# Substitutions in a minibinder against a MerR family regulator

A lone tryptophan marked one edge of the binding site, a mostly helical surface rich in leucine and methionine. The target was a MerR family transcriptional regulator from a Chloroflexota bacterium, possibly a single domain of it. All structures and outcomes here were computed, and no affinity was measured.

Target sequence: MTNLPQDEPLFQISVVSKIIGIHQQTIRSYERMGFVRPARSNGNTRLFSSRDIDQIGQIVSWISDLGLNLAGVEVMLRMQTQINDLETKTRSLEEENARLRQQIDPPNSHRMDNDDDQEFGANFLKRFQ

Starting binder, 63 residues: SREAKRKIFEILLSKAKEFLRAFKKSGQSSETISKAKEYFVSAFPKAMGDDDTEEFKRILMAQ

A model of the two together, with the target as the first chain:
Amino acid sequence: MTNLPQDEPLFQISVVSKIIGIHQQTIRSYERMGFVRPARSNGNTRLFSSRDIDQIGQIVSWISDLGLNLAGVEVMLRMQTQINDLETKTRSLEEENARLRQQIDPPNSHRMDNDDDQEFGANFLKRFQ
Amino acid sequence: SREAKRKIFEILLSKAKEFLRAFKKSGQSSETISKAKEYFVSAFPKAMGDDDTEEFKRILMAQ
């Protein structure tokens, strides 16, 4: 049931070109530069995932909105990876912090008194689903 | 919680400074570098709150 549909290779290059509004040759050059790595079907046809499309769209936006050159796109892709890693660490730290508060202030007491109730409340509701 | 947020702030700021240095070495125009600073500020996590966002912006724009 729980596949990672963002990573599922579904879209041929012509569809990606139409969605993003750039020529197929530009998409091919991004693959050649290593900016995106689509899957290949049995007939050696490129199949792009939803995540691939988002990445291509983001690269296009960086070039058009910021004026990045190629080296700048490479820097930006590296930064995106590091930001994603930091967001993962942040989420892990927030989850550990919430667990430590449950140890100090057990769930059957006033655990909501002294912290970010909105974030803590959302995690609480997930437990009861 | 406040201590954890402060540590996260310092890590994000350090990484943003590192990337700005790399941008400057990659031959980007000064206009592009200025836009990149605005991009990093806009990407700063909203969960950090307004005070930390303003401090992040102030320090980064001074780079």

All substitutions were in the binder, and each design was built on and compared with the running best, initially the starting binder.

## Design 1: p.Phe19Ala/p.Gln28Arg

Phe19, in helix 1, lay against target Val75, Arg78, Met79 and Gln82. The loop residue Gln28 touched target Leu68 and hydrogen-bonded to Asn69. With both replaced, contact with the target was predicted to weaken. No reliable pose emerged, leaving the cause open.

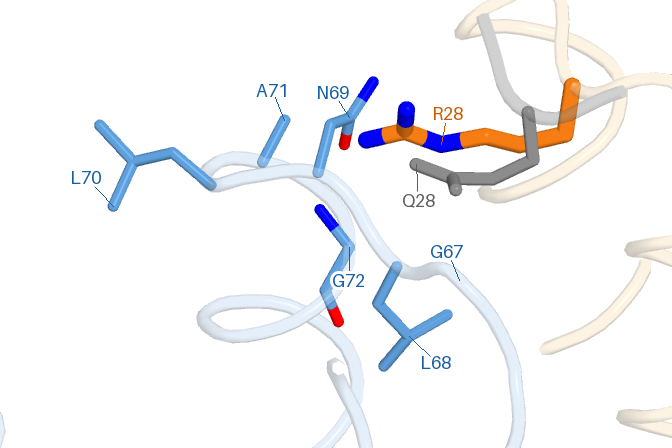
p.Gln28Arg overlaid on the earlier pose near target Leu68 and Asn69, with the old side chain gray, the new one orange and target residues blue. These views use one predicted model apiece and draw its polar contacts as dashes; the description keeps to bonds found in a majority of the models.

## Design 2: p.Phe19Ala/p.Arg21Lys/p.Gln28Asn

Phe19 and Gln28 started from those same contacts, while Arg21 had no steady partner. The binder's modelled hold tightened greatly, and this became the running best.

Ala19 only grazed target Val75 and Met79, Lys21 stayed free, and Asn28 hydrogen-bonded to the backbone and side chain of target Asn69. The binder shifted, bringing Lys15 onto target Met79. Since design 1 also had Ala19, a short amide probably suited this target loop better than arginine, although Lys21 differed too.

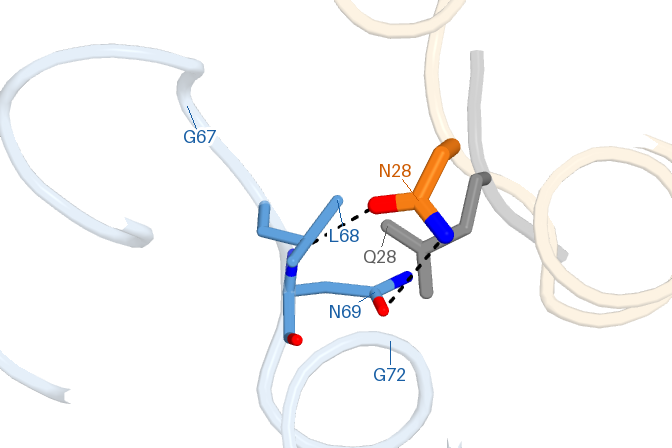
p.Gln28Asn beside target Gly67, Leu68, Asn69 and Gly72.

## Design 3: p.Phe23Leu/p.Phe40Leu

Phe23, in helix 1, covered target Leu68, Gly72, Val75 and Met76. Phe40, in helix 2, met target Met76, Met79 and Phe124. Recognition was expected to improve, and the pair joined the running best.

Leu23 kept all four partners and Leu40 only Met76. Smaller side chains may have let the helices settle differently: Ala4 reached target Leu93, Ile8 met target Leu86, and Lys5 formed a salt bridge with target Glu94.

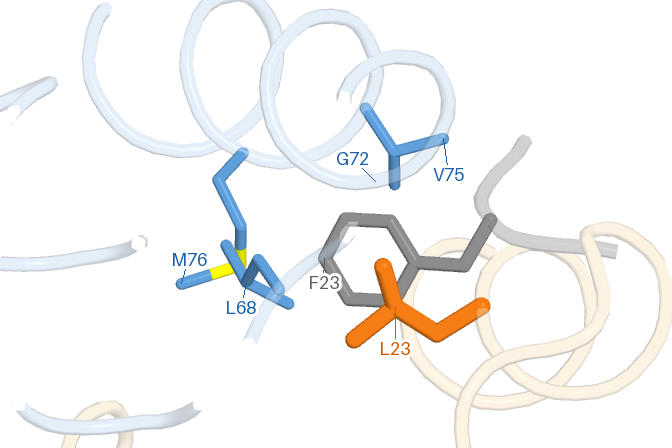
p.Phe23Leu among target Leu68, Gly72, Val75 and Met76.

## Design 4: p.Ala19Val/p.Ser26Gln

Ala19 now rested on target Met79, and the backbone of Ser26 hydrogen-bonded to target Asn69. This form was predicted to grip far less tightly.

Val19 added target Val75 and Gln26 added target Ala71, but the pose moved, costing Asn28 a hydrogen bond and Leu23 its contact with target Met76. The extra bulk may have displaced helix 1.

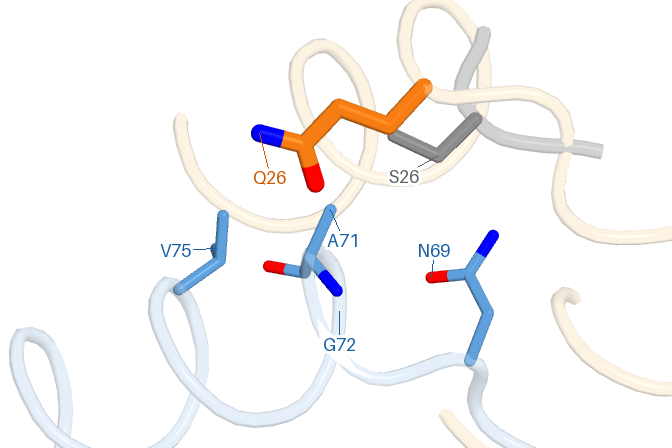
p.Ser26Gln near target Asn69, Ala71 and Val75.

## Design 5: p.Arg2Leu/p.Leu23Val/p.Leu40Ile

Arg2 had no steady contact, Leu23 occupied its four-residue patch, and Leu40 touched target Met76. The predicted outcome was a large loss of affinity.

Leu2 remained free and Ile40 added target Met79, but Val23 reached only target Val75. Valine was probably too short to span the patch.

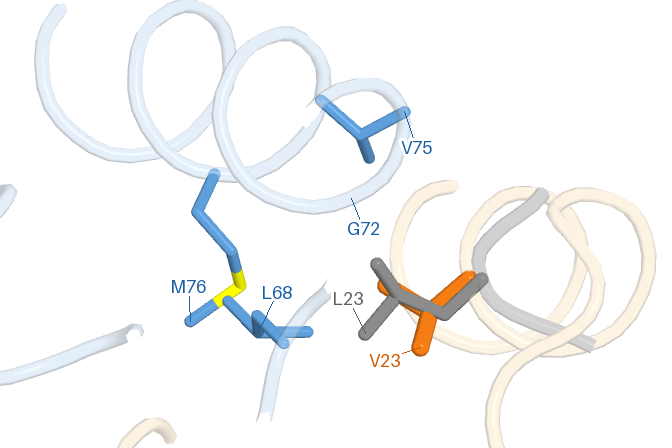
p.Leu23Val facing target Leu68, Gly72, Val75 and Met76.

## Design 6: p.Leu12Tyr/p.Ala22Gly/p.Gly27Lys

Leu12 sat on target Ile83 and Leu86, Ala22 on target Val75, and the loop residue Gly27 brushed target Asn69. Computed binding was sharply down.

In a shifted pose, Tyr12 traded Leu86 for target Gln82, while Gly22 and Lys27 had no steady partners. Lost nonpolar packing and a helix loosened by glycine were both plausible causes.

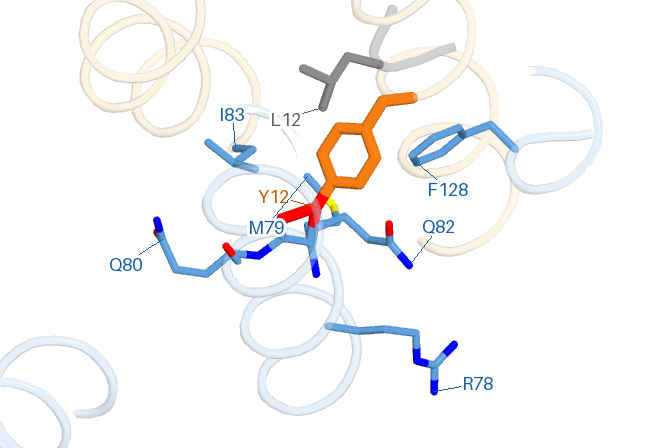
p.Leu12Tyr near target Met79, Gln82 and Ile83, with the old binder overlaid on the new pose.

## Design 7: p.Leu40Ile/p.Lys46Pro/p.Met48Phe

Leu40 touched target Met76. In the loop beyond it, Lys46 was free and Met48 lay on target Thr90. These substitutions were expected to weaken contact.

Ile40 again added target Met79, Pro46 grazed target Arg127, and Phe48 moved to target Phe120. As in design 5, Lys15 lost target Met79, hinting that Ile40 merely took over a contact.

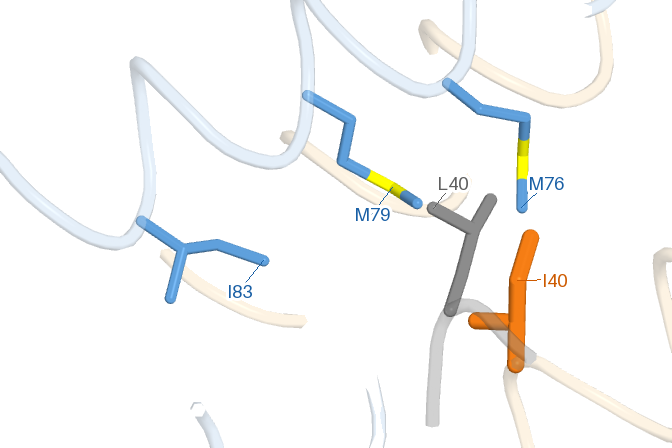
p.Leu40Ile beside target Met76, Met79 and Ile83.

## Design 8: p.Lys5Met/p.Leu23Glu

Lys5 paired with target Glu94, and Leu23 lay in the nonpolar patch around target Val75. The predicted hold loosened greatly, with no dependable pose. Burying a carboxylate is costly and methionine cannot form a salt bridge, so either could have contributed.

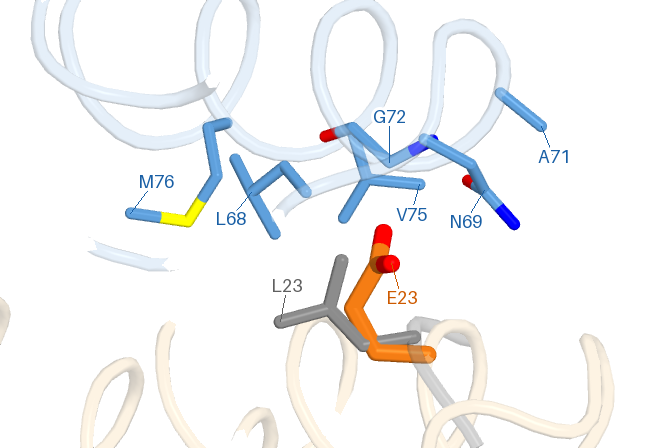
p.Leu23Glu overlaid on the earlier pose near target Leu68, Val75 and Met76.

## Design 9: p.Ile11Trp/p.Tyr39Ser

Ile11 touched target Leu86. Tyr39, in helix 2, nestled against target Trp62, Leu66 and Met76 and hydrogen-bonded to Gln80. Modelled recognition deteriorated severely.

Trp11 met target Gln82 instead, and Ser39 offered only a hydrogen bond to Trp62. The binder shifted and lost its salt bridge. Removing the ring probably left a nonpolar hollow unfilled, though Trp11 may also have interfered.

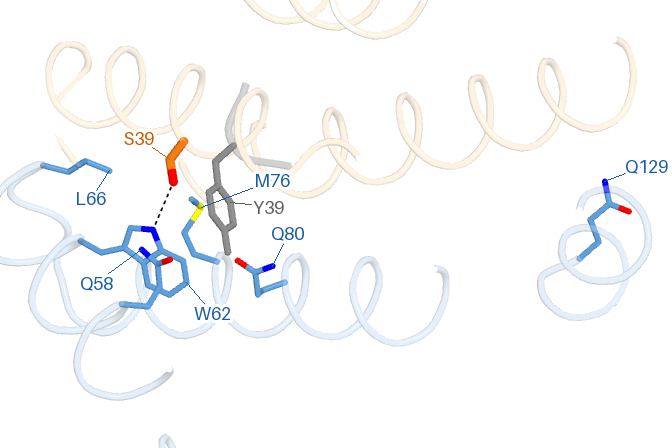
p.Tyr39Ser near target Trp62, Leu66, Met76 and Gln80.

## Design 10: p.Ile8Thr/p.Ile11Ser

Both isoleucines, in helix 1, lay on target Leu86, and Ile8 also met target Lys89. This form was computed to grip less tightly.

Thr8 hydrogen-bonded to target Thr90 and Ser11 still touched Leu86, but the pose moved and the salt bridge disappeared. Small polar groups probably covered the leucine poorly.

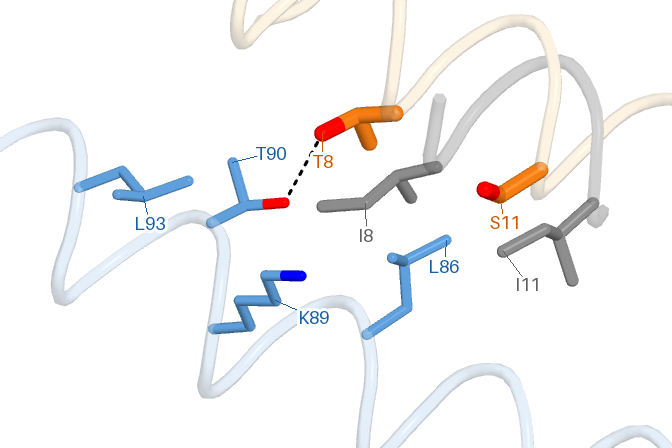
p.Ile8Thr/p.Ile11Ser along target Leu86, Lys89, Thr90 and Leu93.

## Design 11: p.Leu23Trp/p.Gly27Ile/p.Tyr39Phe

Leu23 and Tyr39 shared target Met76, Tyr39 also bonded to target Gln80, and Gly27 skimmed target Asn69. The prediction was a steep loss of affinity, without a trustworthy pose. Crowding by tryptophan, a stiffer loop and the missing hydroxyl were inseparable explanations.

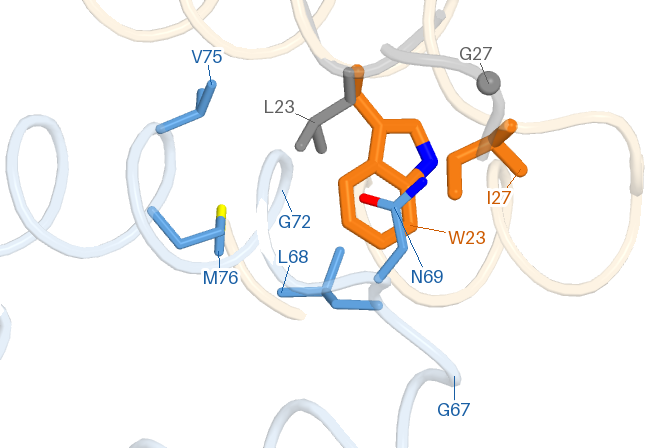
p.Leu23Trp/p.Gly27Ile overlaid on the earlier pose near target Leu68, Asn69, Val75 and Met76.

## Design 12: p.Leu23Phe/p.Tyr39Ala

Leu23 spanned target Leu68 to Met76, and Tyr39 leaned on target Trp62. Predicted binding fell heavily, and the binder could not be placed reliably. Phe23 had been accommodated in earlier designs, so losing the tyrosine ring was the likelier cause.

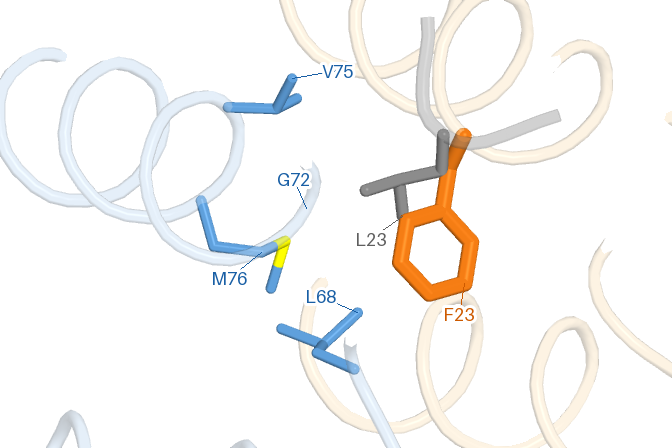
p.Leu23Phe overlaid on the earlier pose near target Leu68, Gly72, Val75 and Met76.

## Design 13: p.Leu23Met/p.Tyr39Trp

The same two residues covered the patches around target Val75 and Trp62. With this pair, contact was expected to persist about unchanged, and the running best stood.

Met23 retained target Leu68, Val75 and Met76, while Trp39 lay against target Trp62, Met76 and Gln80 without the hydrogen bond. A flexible nonpolar chain and a large ring apparently preserved the essential packing.

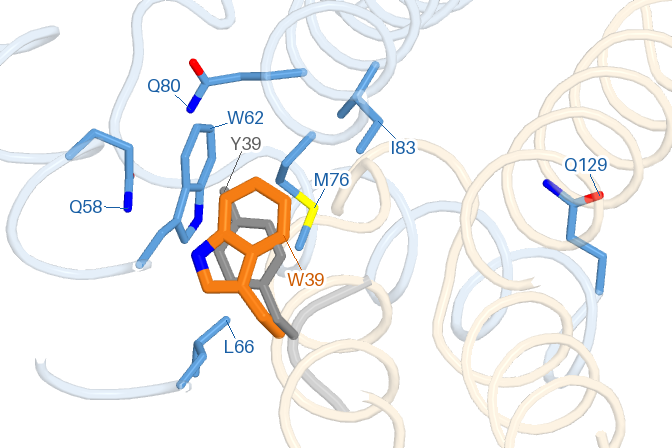
p.Tyr39Trp among target Trp62, Leu66, Met76 and Gln80.

## Design 14: p.Arg2Tyr/p.Ala16Tyr/p.Asn28Thr

Arg2 was free, Ala16 grazed target Met79, and Asn28 hydrogen-bonded to target Asn69. The computed hold became much looser.

Tyr2 found no partner, and Tyr16 reached target Met79 and Ile83, but Thr28 lost the hydrogen bonds and Leu23 left target Met76. The missing amide, wedging by Tyr16, or both may have been responsible.

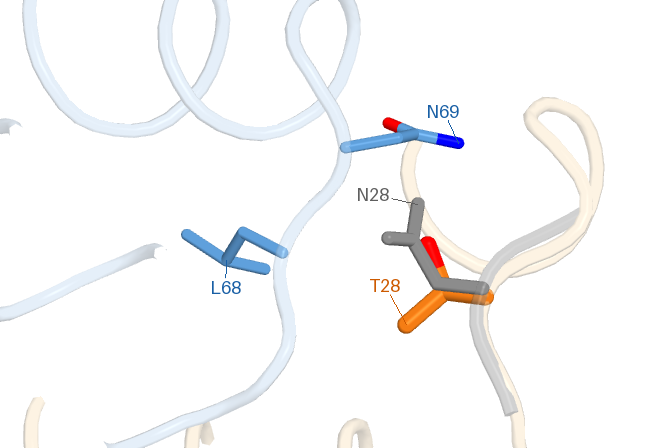
p.Asn28Thr beside target Leu68 and Asn69, with the old binder overlaid on the new pose.

## Design 15: p.Leu23Tyr/p.Lys35Asp

Leu23 occupied its nonpolar patch, and Lys35, in helix 2, rested on target Leu66. Recognition was predicted to deteriorate greatly, and no credible pose remained. Tyrosine may have buried an unpaired hydroxyl, while aspartate lacked lysine's long aliphatic stem.

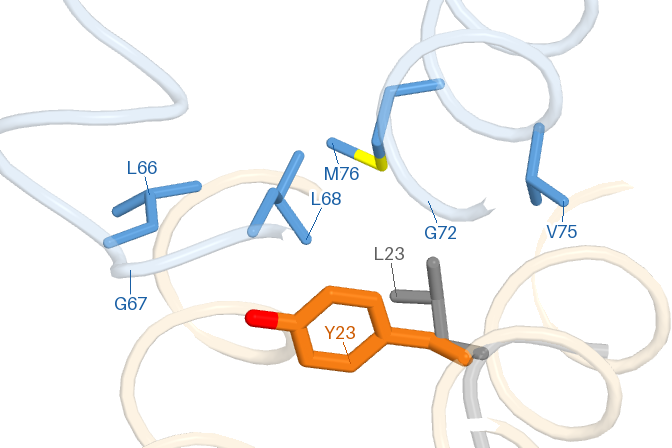
p.Leu23Tyr overlaid on the earlier pose near target Leu68, Gly72, Val75 and Met76.

## Design 16: p.Gly27Val/p.Ala47His

Both positions lay in loops, Gly27 brushing target Asn69 and Ala47 touching target Thr90. This form had a far weaker predicted grip and no dependable pose. All three replacements of Gly27 had accompanied large losses, suggesting that the turn needed glycine, though none was tested alone.

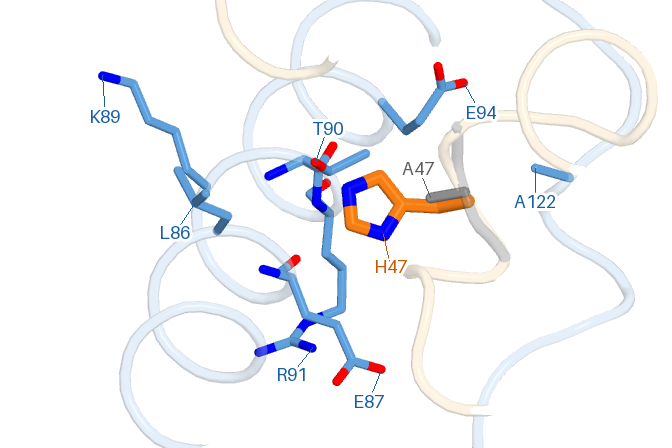
p.Ala47His overlaid on the earlier pose near target Glu87, Thr90 and Glu94.

## Design 17: p.Lys35Tyr/p.Leu40Trp

Lys35 touched target Leu66, and Leu40 touched target Met76. The expected result was a large drop in affinity.

Tyr35 kept Leu66 and Trp40 added target Met79, but Leu23 lost target Leu68 and Met76. The larger rings may have propped it away from its patch.

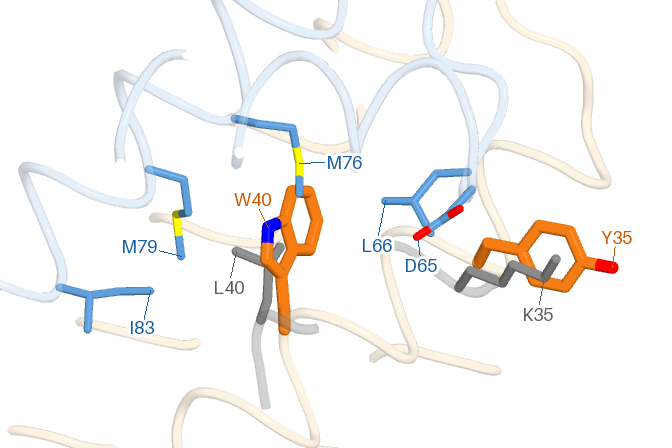
p.Lys35Tyr/p.Leu40Trp near target Leu66, Met76 and Met79.

## Design 18: p.Arg2Glu/p.Thr32Ser

Arg2 was free. Thr32, in helix 2, hydrogen-bonded to the backbone of target Leu66 and Gly67 and packed against both and Leu68. Predicted binding was about flat, so the running best stayed.

Glu2 made no steady contact. Ser32 kept both hydrogen bonds with less packing, suggesting that the hydroxyl mattered more than the methyl.

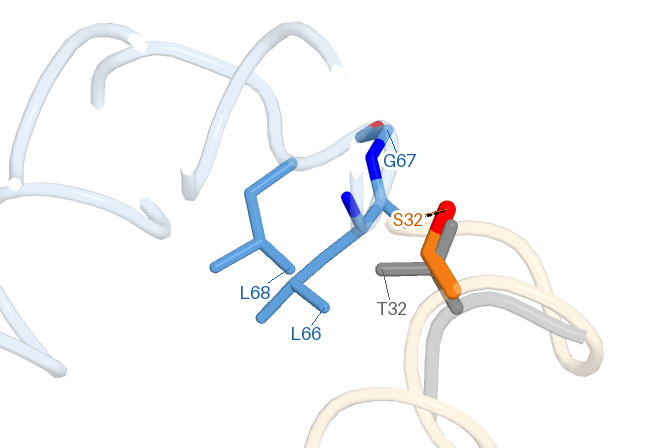
p.Thr32Ser beside target Leu66, Gly67 and Leu68.

## What the predictions favored

The overall best was design 3, carrying p.Phe19Ala/p.Arg21Lys/p.Phe23Leu/p.Gln28Asn/p.Phe40Leu. It had a confidently modelled interface and far stronger predicted binding than the starting binder.

Final sequence: SREAKRKIFEILLSKAKEALKALKKSGNSSETISKAKEYLVSAFPKAMGDDDTEEFKRILMAQ

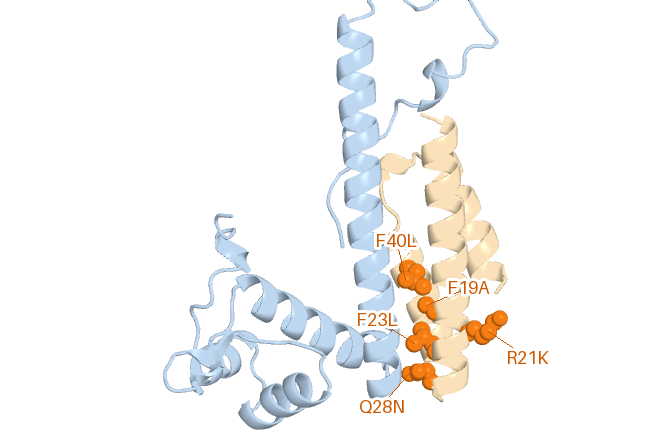
The final complex, with the target pale blue, the binder pale orange and side chains that differed from the start as orange spheres.

Because substitutions came in groups, preferences at single positions remained inferences. Around target Met76, the predictions favored leucine or methionine at binder position 23, tyrosine or tryptophan at 39 against target Trp62, and leucine at 40. At the target's Leu66–Asn69 stretch, they favored binder Asn28, a small hydroxyl side chain at 32, and keeping Gly27 and Lys35. Along the target helix, they favored nonpolar binder residues at 8, 11 and 12 over target Leu86, with Lys5 opposite target Glu94.

The predictions argued against short, charged or very bulky residues at binder position 23, small ones at 39, and added bulk at 16, 19, 26 or 40. New contacts from larger side chains repeatedly came at the expense of existing ones nearby.